The starting design is a 126-residue nanobody directed at the epsilon subunit of a bacterial F0F1 ATP synthase. Structures and effects on binding are all computed predictions, not measurements. Residues are numbered sequentially along each chain, without an antibody numbering scheme.

Target: MSHAKAANLHLTFSTPAGSVFDDRVEAVFCKALDGHMALYKGHAPLLSVLSKGLLRLMLPGKDEPVIYETHEGILSVRPHKVKIFSTHAVLFDEDTVTDPHPSTYVW

Starting design: QVQLQESGGGLVQAGGSLRLSCAASGGISDRYVMAWFRQAPGKAREFAAGILLKFSFTDYEDSVKGRFTISRDNAKNTMYLQMNSLKPEDTAVYYCAAVLLRGSIVLLDEGSYAYWGKGTQVTVSS

Predicted structure:
């Protein structure tokens, strides 16, 4: 049983409709303009365009990620804080996907 | 070529407020990141606040969060910094900066920005 460690990374994620997520995370996985990113505590600061796609959140003490389908947006990263805005977000249910995201295919 | 001109600096008592303006010309679009940096005497220039008009994104250094508000007027191509609850530690030359976001930048790194104003002095007396 893994410890329920206090995550040292905070995510704020919003849309024009308001706050979607505002809590601690262990990791954030997303698609940015420069490519796919894995964001953990201590990641160097950056600002980039968030690409339309899947936003995966690894929560403290949870085995399964929380996944959102997002539109284009903005990704701001600091060592202990990630800020994401997207024009649209909806919870994603992988059971309804018949053609997984291309970047996850083995060629 | 983008040109930036700051205004609104001056002398203010601690606890007071001041509003800085940065007028932009030369083709600023909503894909430009604009920021305020400040340089206190004897210190390096440091990020204070940034804005990206596309997506209405803003960000702040912790030392000014809750006291400073960055905004942008679409019609006038002007960025503002509303500074409330000013402290002597806020005394600095404030610079406006801008860069077109084509990929990734380091928001807090002055080296990411392509265009700079000449700065405006803010002095907060105790």
């Amino acid at each position: 049983m893994s410890h329920a460690k206090a995550a040292n990374l905070h995510l704020t994620f919003s849309t024009p409709a308001g706050s979607v997520f505002d809590d601690r995370v262990e990791a954030v996985f997303c698609k940015a303009l420069d490519g796919h990113m894995a964001l953990y505590k201590g990641h160097a600061p950056l600002l980039s365009v968030l690409s339309k796609g899947l936003l995966r959140l690894m929560l403290p003490g949870k085995d399964e990620p929380v996944i959102y389908e997002t539109h284009e947006g903005i990704l701001s990263v600091r060592p202990h804080k990630v800020k994401i805005f997207s024009t649209h977000a909806v919870l994603f249910d992988e059971d309804t996907v018949t053609d997984p995201h291309p970047s996850t295919y083995v060629w | 070529q983008v040109q930036l001109q700051e205004s609104g600096g001056g002398l203010v008592q601690a606890g007071g407020s001041l509003r800085l303006s940065c007028a932009a010309s030369g083709g600023i679009s909503d894909r430009y990141v604009m920021a305020w940096f400040r340089q206190a005497p004897g210190k390096a220039r440091e990020f204070a606040a940034g804005i990206l008009l596309k997506f209405s994104f803003t960000d702040y250094e912790d030392s000014v969060k809750g006291r400073f508000t960055i905004s942008r007027d679409n019609a006038k191509n002007t960025m503002y910094l509303q500074m409330n609850s000013l402290k002597p530690e806020d005394t600095a030359v404030y610079y406006c900066a801008a860069v077109l976001l084509r990929g990734s930048i380091v928001l807090l790194d002055e080296g990411s920005y392509a265009y700079w104003g000449k700065g405006t002095q803010v002095t907060v007396s105790s």

The nanobody sits against the target's strands, mainly through CDR2 and CDR3. In CDR2, L52, F55 and F57 cover a largely nonpolar patch around target I74, while K54 forms a salt bridge with target E72 and D59 with target R78 and K83. In CDR3, I105 makes a backbone-to-backbone hydrogen bond with target L47, and L101 rests against target V49. Each trial is compared with the incumbent, the best design up to that point.

## Trial 1: D59S and I105P

With D59S and I105P, the modelled interface deteriorates sharply, and the binder can no longer be placed reliably. Serine lacks the charge that pairs D59 with target R78 and K83. Proline has no amide hydrogen, which could disrupt the backbone pairing of I105 with target L47. Either change might be responsible.

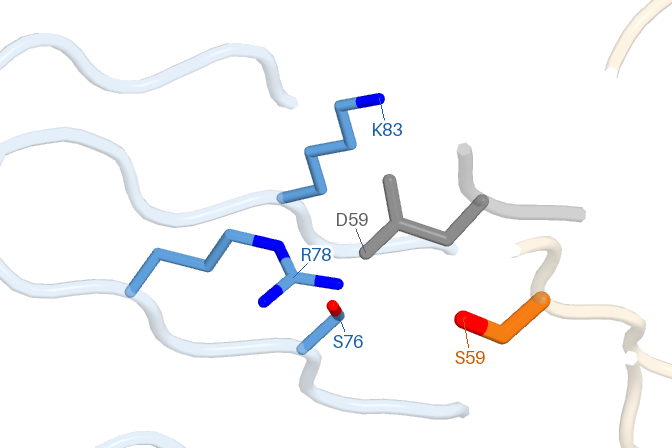
D59S near target S76, R78 and K83, with the old side chain in gray, the new one in orange and target residues in blue. In every panel, a dashed line is a polar contact in that particular model; the text goes by what most predictions agree on, which may be fewer bonds.

## Trial 2: F57I and L101F

F57I and L101F are predicted to impair binding severely, leaving no dependable binding mode. In the incumbent, F57 spans target L47, I74 and S76, which a smaller, branched isoleucine may cover poorly. Phenylalanine may also be too bulky where L101 meets target V49.

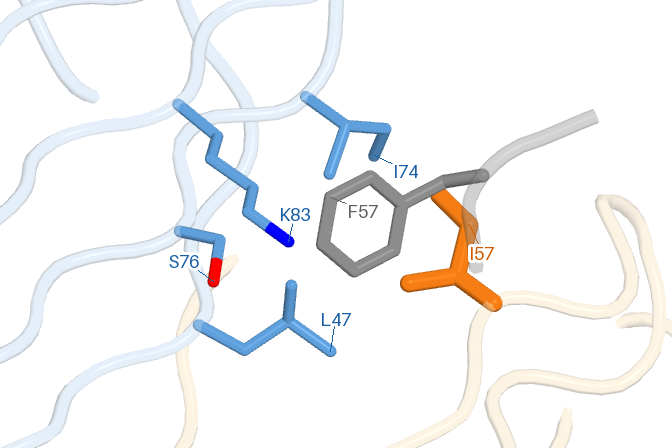
F57I beside target L47, I74, S76 and K83.

## Trial 3: D59S and L108F

Predicted binding is much weaker with D59S and L108F, and the binder's placement is uncertain. Both changes affect contacts with target R78: D59 pairs with its charge and L108 leans against it. D59S now appears in two setbacks, which suggests that the aspartate matters but does not isolate it.

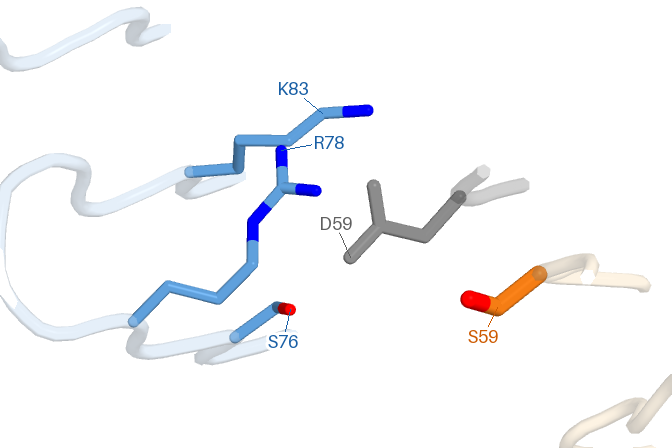
D59S near target S76, R78 and K83.

## Trial 4: L52V and R102D

The modelled interface improves greatly with L52V and R102D, and this variant becomes the incumbent. V52 keeps the leucine's contact with target I74 and adds target L47, so the shorter side chain may fit better between them. Binder F57 trades target L47 for F85, and D59 loses its salt bridge to target K83. Position 102 reverses charge but only grazes target L33 before and after, so its contacts do not reveal its contribution.

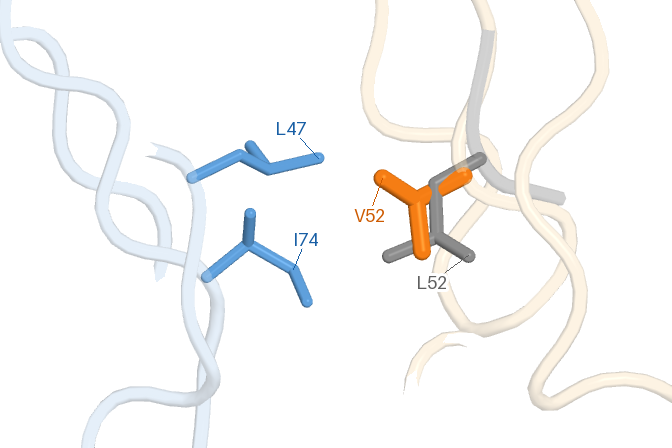
L52V beside target L47 and I74.

## Trial 5: K54G and L101I

K54G and L101I together weaken predicted binding. Glycine gives up the salt bridge to target E72, and binder V33 and V52 lose contact with target L47. I101 sits more firmly against target V49 and binder S104 gains a backbone hydrogen bond to target D34, but these gains apparently do not compensate.

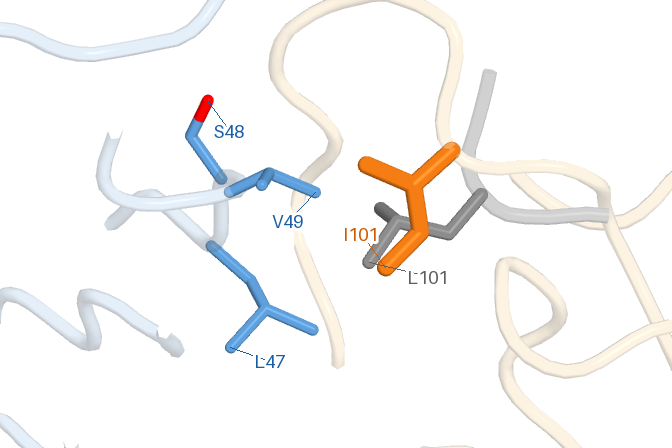
L101I beside target L47, S48 and V49.

## Trial 6: D59W and L101I

Combining D59W with L101I is predicted to impair binding heavily, and no reliable complex emerges. The incumbent's D59 hydrogen-bonds to target S76 and pairs with target R78. A large, neutral tryptophan probably suits that polar site poorly, although L101I may contribute.

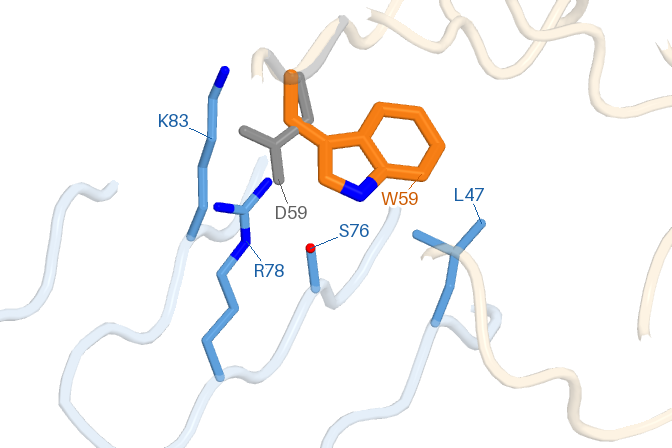
D59W, with the variant overlaid on the earlier design's pose, near target L47, S76, R78 and K83.

## Trial 7: F55W and G103A

The modelled interface deteriorates with F55W and G103A. W55 touches the same target residues as phenylalanine (E72, G73, I74, F85 and T87), so the larger ring reaches nothing new. A103 remains peripheral, and binder D59 regains its salt bridge to target K83. The contacts do not explain the decline.

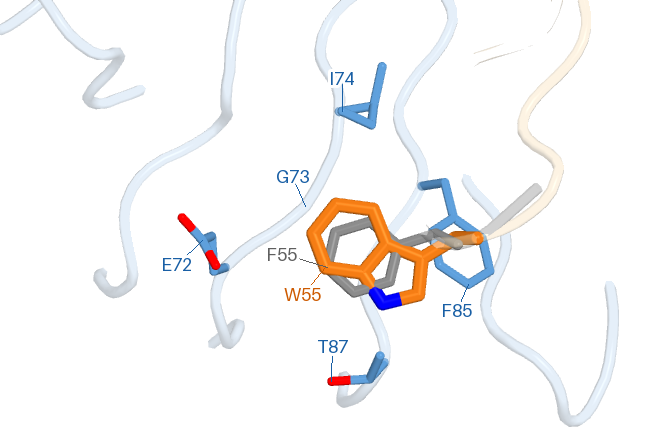
F55W against target E72, G73, I74, F85 and T87.

## Trial 8: K54H and F55R

K54H and F55R make predicted binding far weaker. Histidine, shorter than lysine and usually neutral, loses the salt bridge to target E72. R55 still meets target I74, F85 and T87 but leaves E72 and G73, and its charge is probably a poor match for this largely nonpolar surface. A restored salt bridge from binder D59 to target K83 does not offset this.

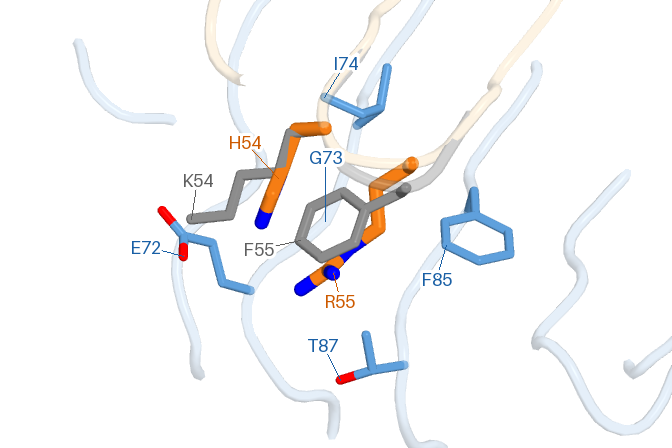
F55R and K54H near target E72, G73, I74, F85 and T87.

## Trial 9: V52D and F55N

With V52D and F55N, predicted binding drops steeply and the binder has no well-defined position. Both incumbent side chains shield target I74, and V52 also covers target L47. Aspartate and asparagine would be costly to remove from water against these nonpolar residues, a likely reason for the loss.

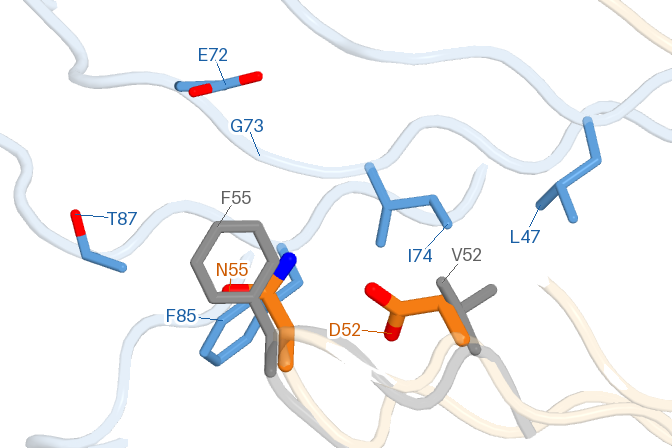
F55N and V52D near target L47, E72, G73, I74, F85 and T87.

## Trial 10: V33P and D102N

V33P and D102N are predicted to impair binding greatly, with no trustworthy arrangement of the complex. Binder V33 touches target L47 in the incumbent, and proline may distort the backbone at the end of CDR1. D102N removes a charge from a position that only skims target L33, and its share is unknown.

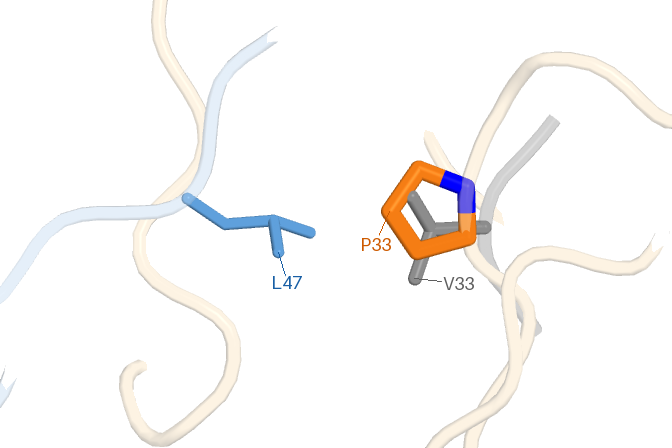
V33P, with the variant overlaid on the earlier design's pose, beside target L47.

## Trial 11: G103F and V106P

Predicted binding is stronger with G103F and V106P, and both are carried forward. The new side chains make only light contact, F103 with target D34 and L47, and P106 with target P45 and L46. Between them, binder S104 gains a backbone hydrogen bond to target D34 and contact with target L46, while framework E61 pairs with target R78. Replacing a glycine and adding a proline both restrict the backbone, so the benefit may come from a better-organized CDR3.

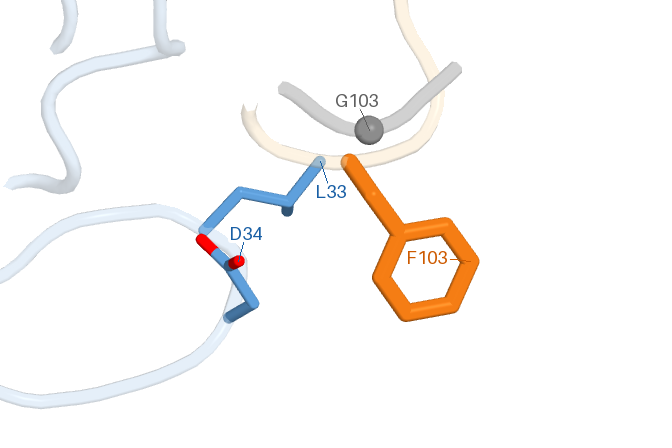
G103F near target L33 and D34.

## Trial 12: F57Y and L101F

The modelled interface deteriorates markedly with F57Y and L101F. Y57 keeps target I74, S76 and F85 but loses L47, K83 and I84, and neighboring binder T58 loses its backbone hydrogen bond to target K83. F101 adds target S48 and I74, and binder F103 gains a backbone hydrogen bond with target V49, but binder V33 and S104 lose contacts. The added hydroxyl or the bulkier residue at 101 may displace well-fitted neighbors.

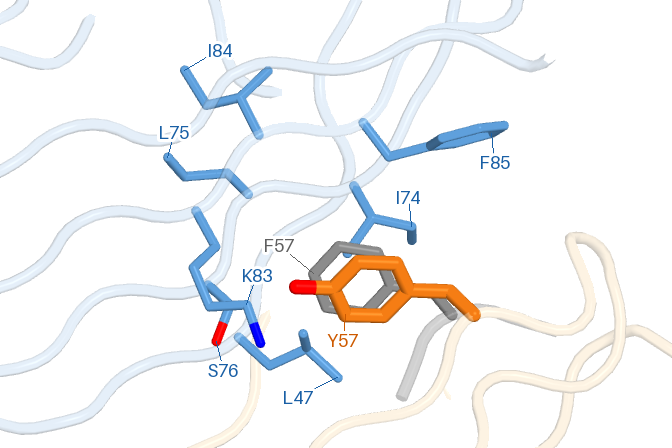
F57Y beside target L47, I74, L75, S76, K83, I84 and F85.

## Trial 13: I105V and A114D

I105V and A114D are predicted to impair binding. V105 retains the backbone hydrogen bond with target L47 but no longer packs against it, and binder S104 loses its bond to target D34. Position 114 has no persistent target contact in either form, so the shorter side chain at 105 is the likelier cause.

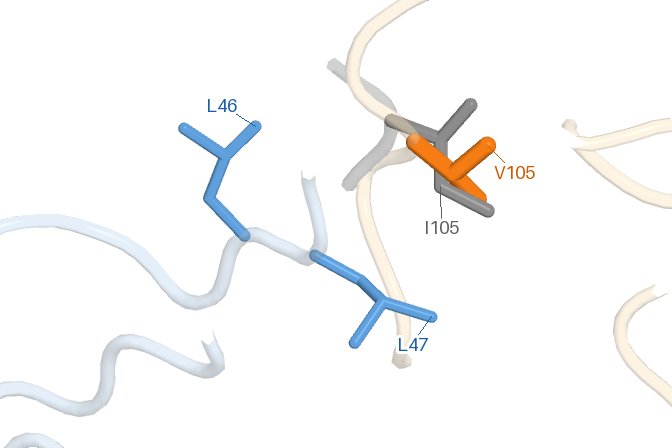
I105V beside target L46 and L47.

## Trial 14: V52T and D59L

Predicted binding is much weaker with V52T and D59L. Threonine resembles valine in shape but is more polar, and it keeps target I74 while losing L47. L59 picks up target L47 but forfeits the hydrogen bond to target S76 and the salt bridge to R78. The pair seems to put polar and nonpolar groups where each is least suited.

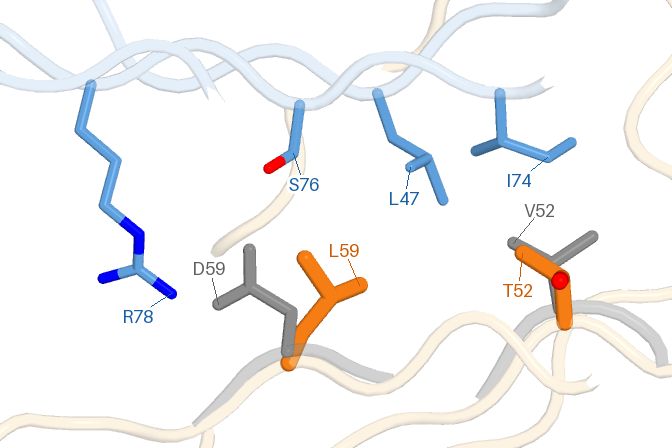
D59L and V52T near target L47, I74, S76 and R78.

## Trial 15: I105R and L107Y

I105R and L107Y improve the modelled interface, giving a new incumbent that sits differently on the target. R105 only brushes target L33, L47 and S48. Y107 takes over the backbone pairing with target L47 and extends the leucine's side-chain contact to target S48. Binder F47 and D59 now meet target L47 in place of binder V33 and V52, F103 reaches target V49, and the salt bridge from binder E61 is lost. The gain probably reflects this whole rearrangement.

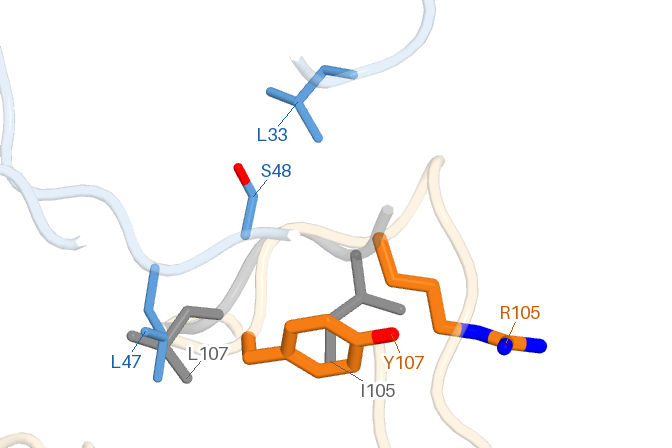
L107Y and I105R, with the old binder overlaid on the new pose, near target L33, L47 and S48.

## Trial 16: R105I and L108V

With R105I and L108V, the modelled interface deteriorates sharply and the binder moves again. I105 recovers its backbone bond and packing with target L47, and binder V33, V52 and E61 regain their earlier contacts, while F47, D59 and F103 lose their new ones. V108 touches only target P45, whereas leucine also covers L46 and L47. The preceding arrangement may depend on the longer leucine, on R105, or on both.

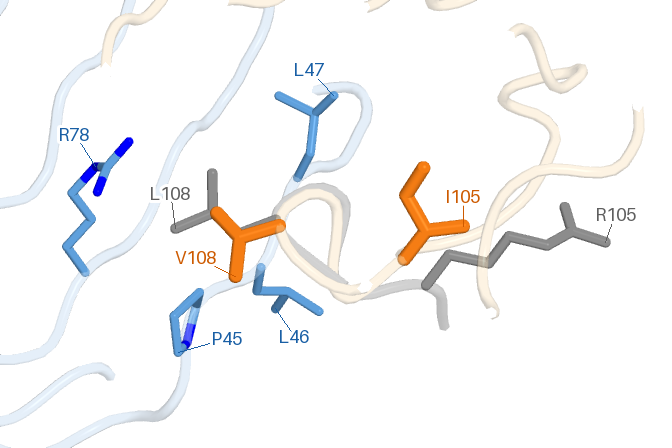
L108V and R105I, with the old binder overlaid on the new pose, near target P45, L46, L47 and R78.

## The final design

The best design comes from trial 15 and carries L52V, R102D, G103F, I105R, V106P and L107Y. Its interface is modelled with confidence, and its predicted binding is far stronger than that of the starting design.

Final design: QVQLQESGGGLVQAGGSLRLSCAASGGISDRYVMAWFRQAPGKAREFAAGIVLKFSFTDYEDSVKGRFTISRDNAKNTMYLQMNSLKPEDTAVYYCAAVLLDFSRPYLDEGSYAYWGKGTQVTVSS

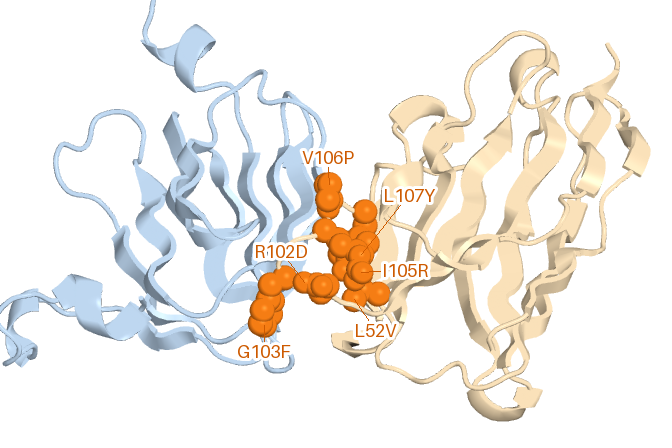
The final complex, with the target in pale blue, the binder in pale orange and side chains that differ from the start as orange spheres.

## What the target wants from a binder

The predictions favor nonpolar cover over two neighboring target patches. Around target I74 and F85, this means a compact valine at binder position 52 and phenylalanines at 55 and 57. Along target P45 to V49, it means binder F47, L101, F103, Y107 and L108, with a CDR3 backbone hydrogen bond to target L47, made by Y107 in the final design. At the margins, the predictions favor complementary charges: binder K54 for target E72, and binder D59 and D62 for target R78, with D59 also bonding to target S76. The backbones of binder T58 and Y60 add hydrogen bonds to target K83 and R78.

They disfavor polar side chains at binder positions 52 and 55, replacing K54, F57, D59 or L101, enlarging F55, and shortening L108. Proline accompanies a gain at 106 but large losses at 33 and 105. Because every trial combines two changes, each preference for a single position remains an inference.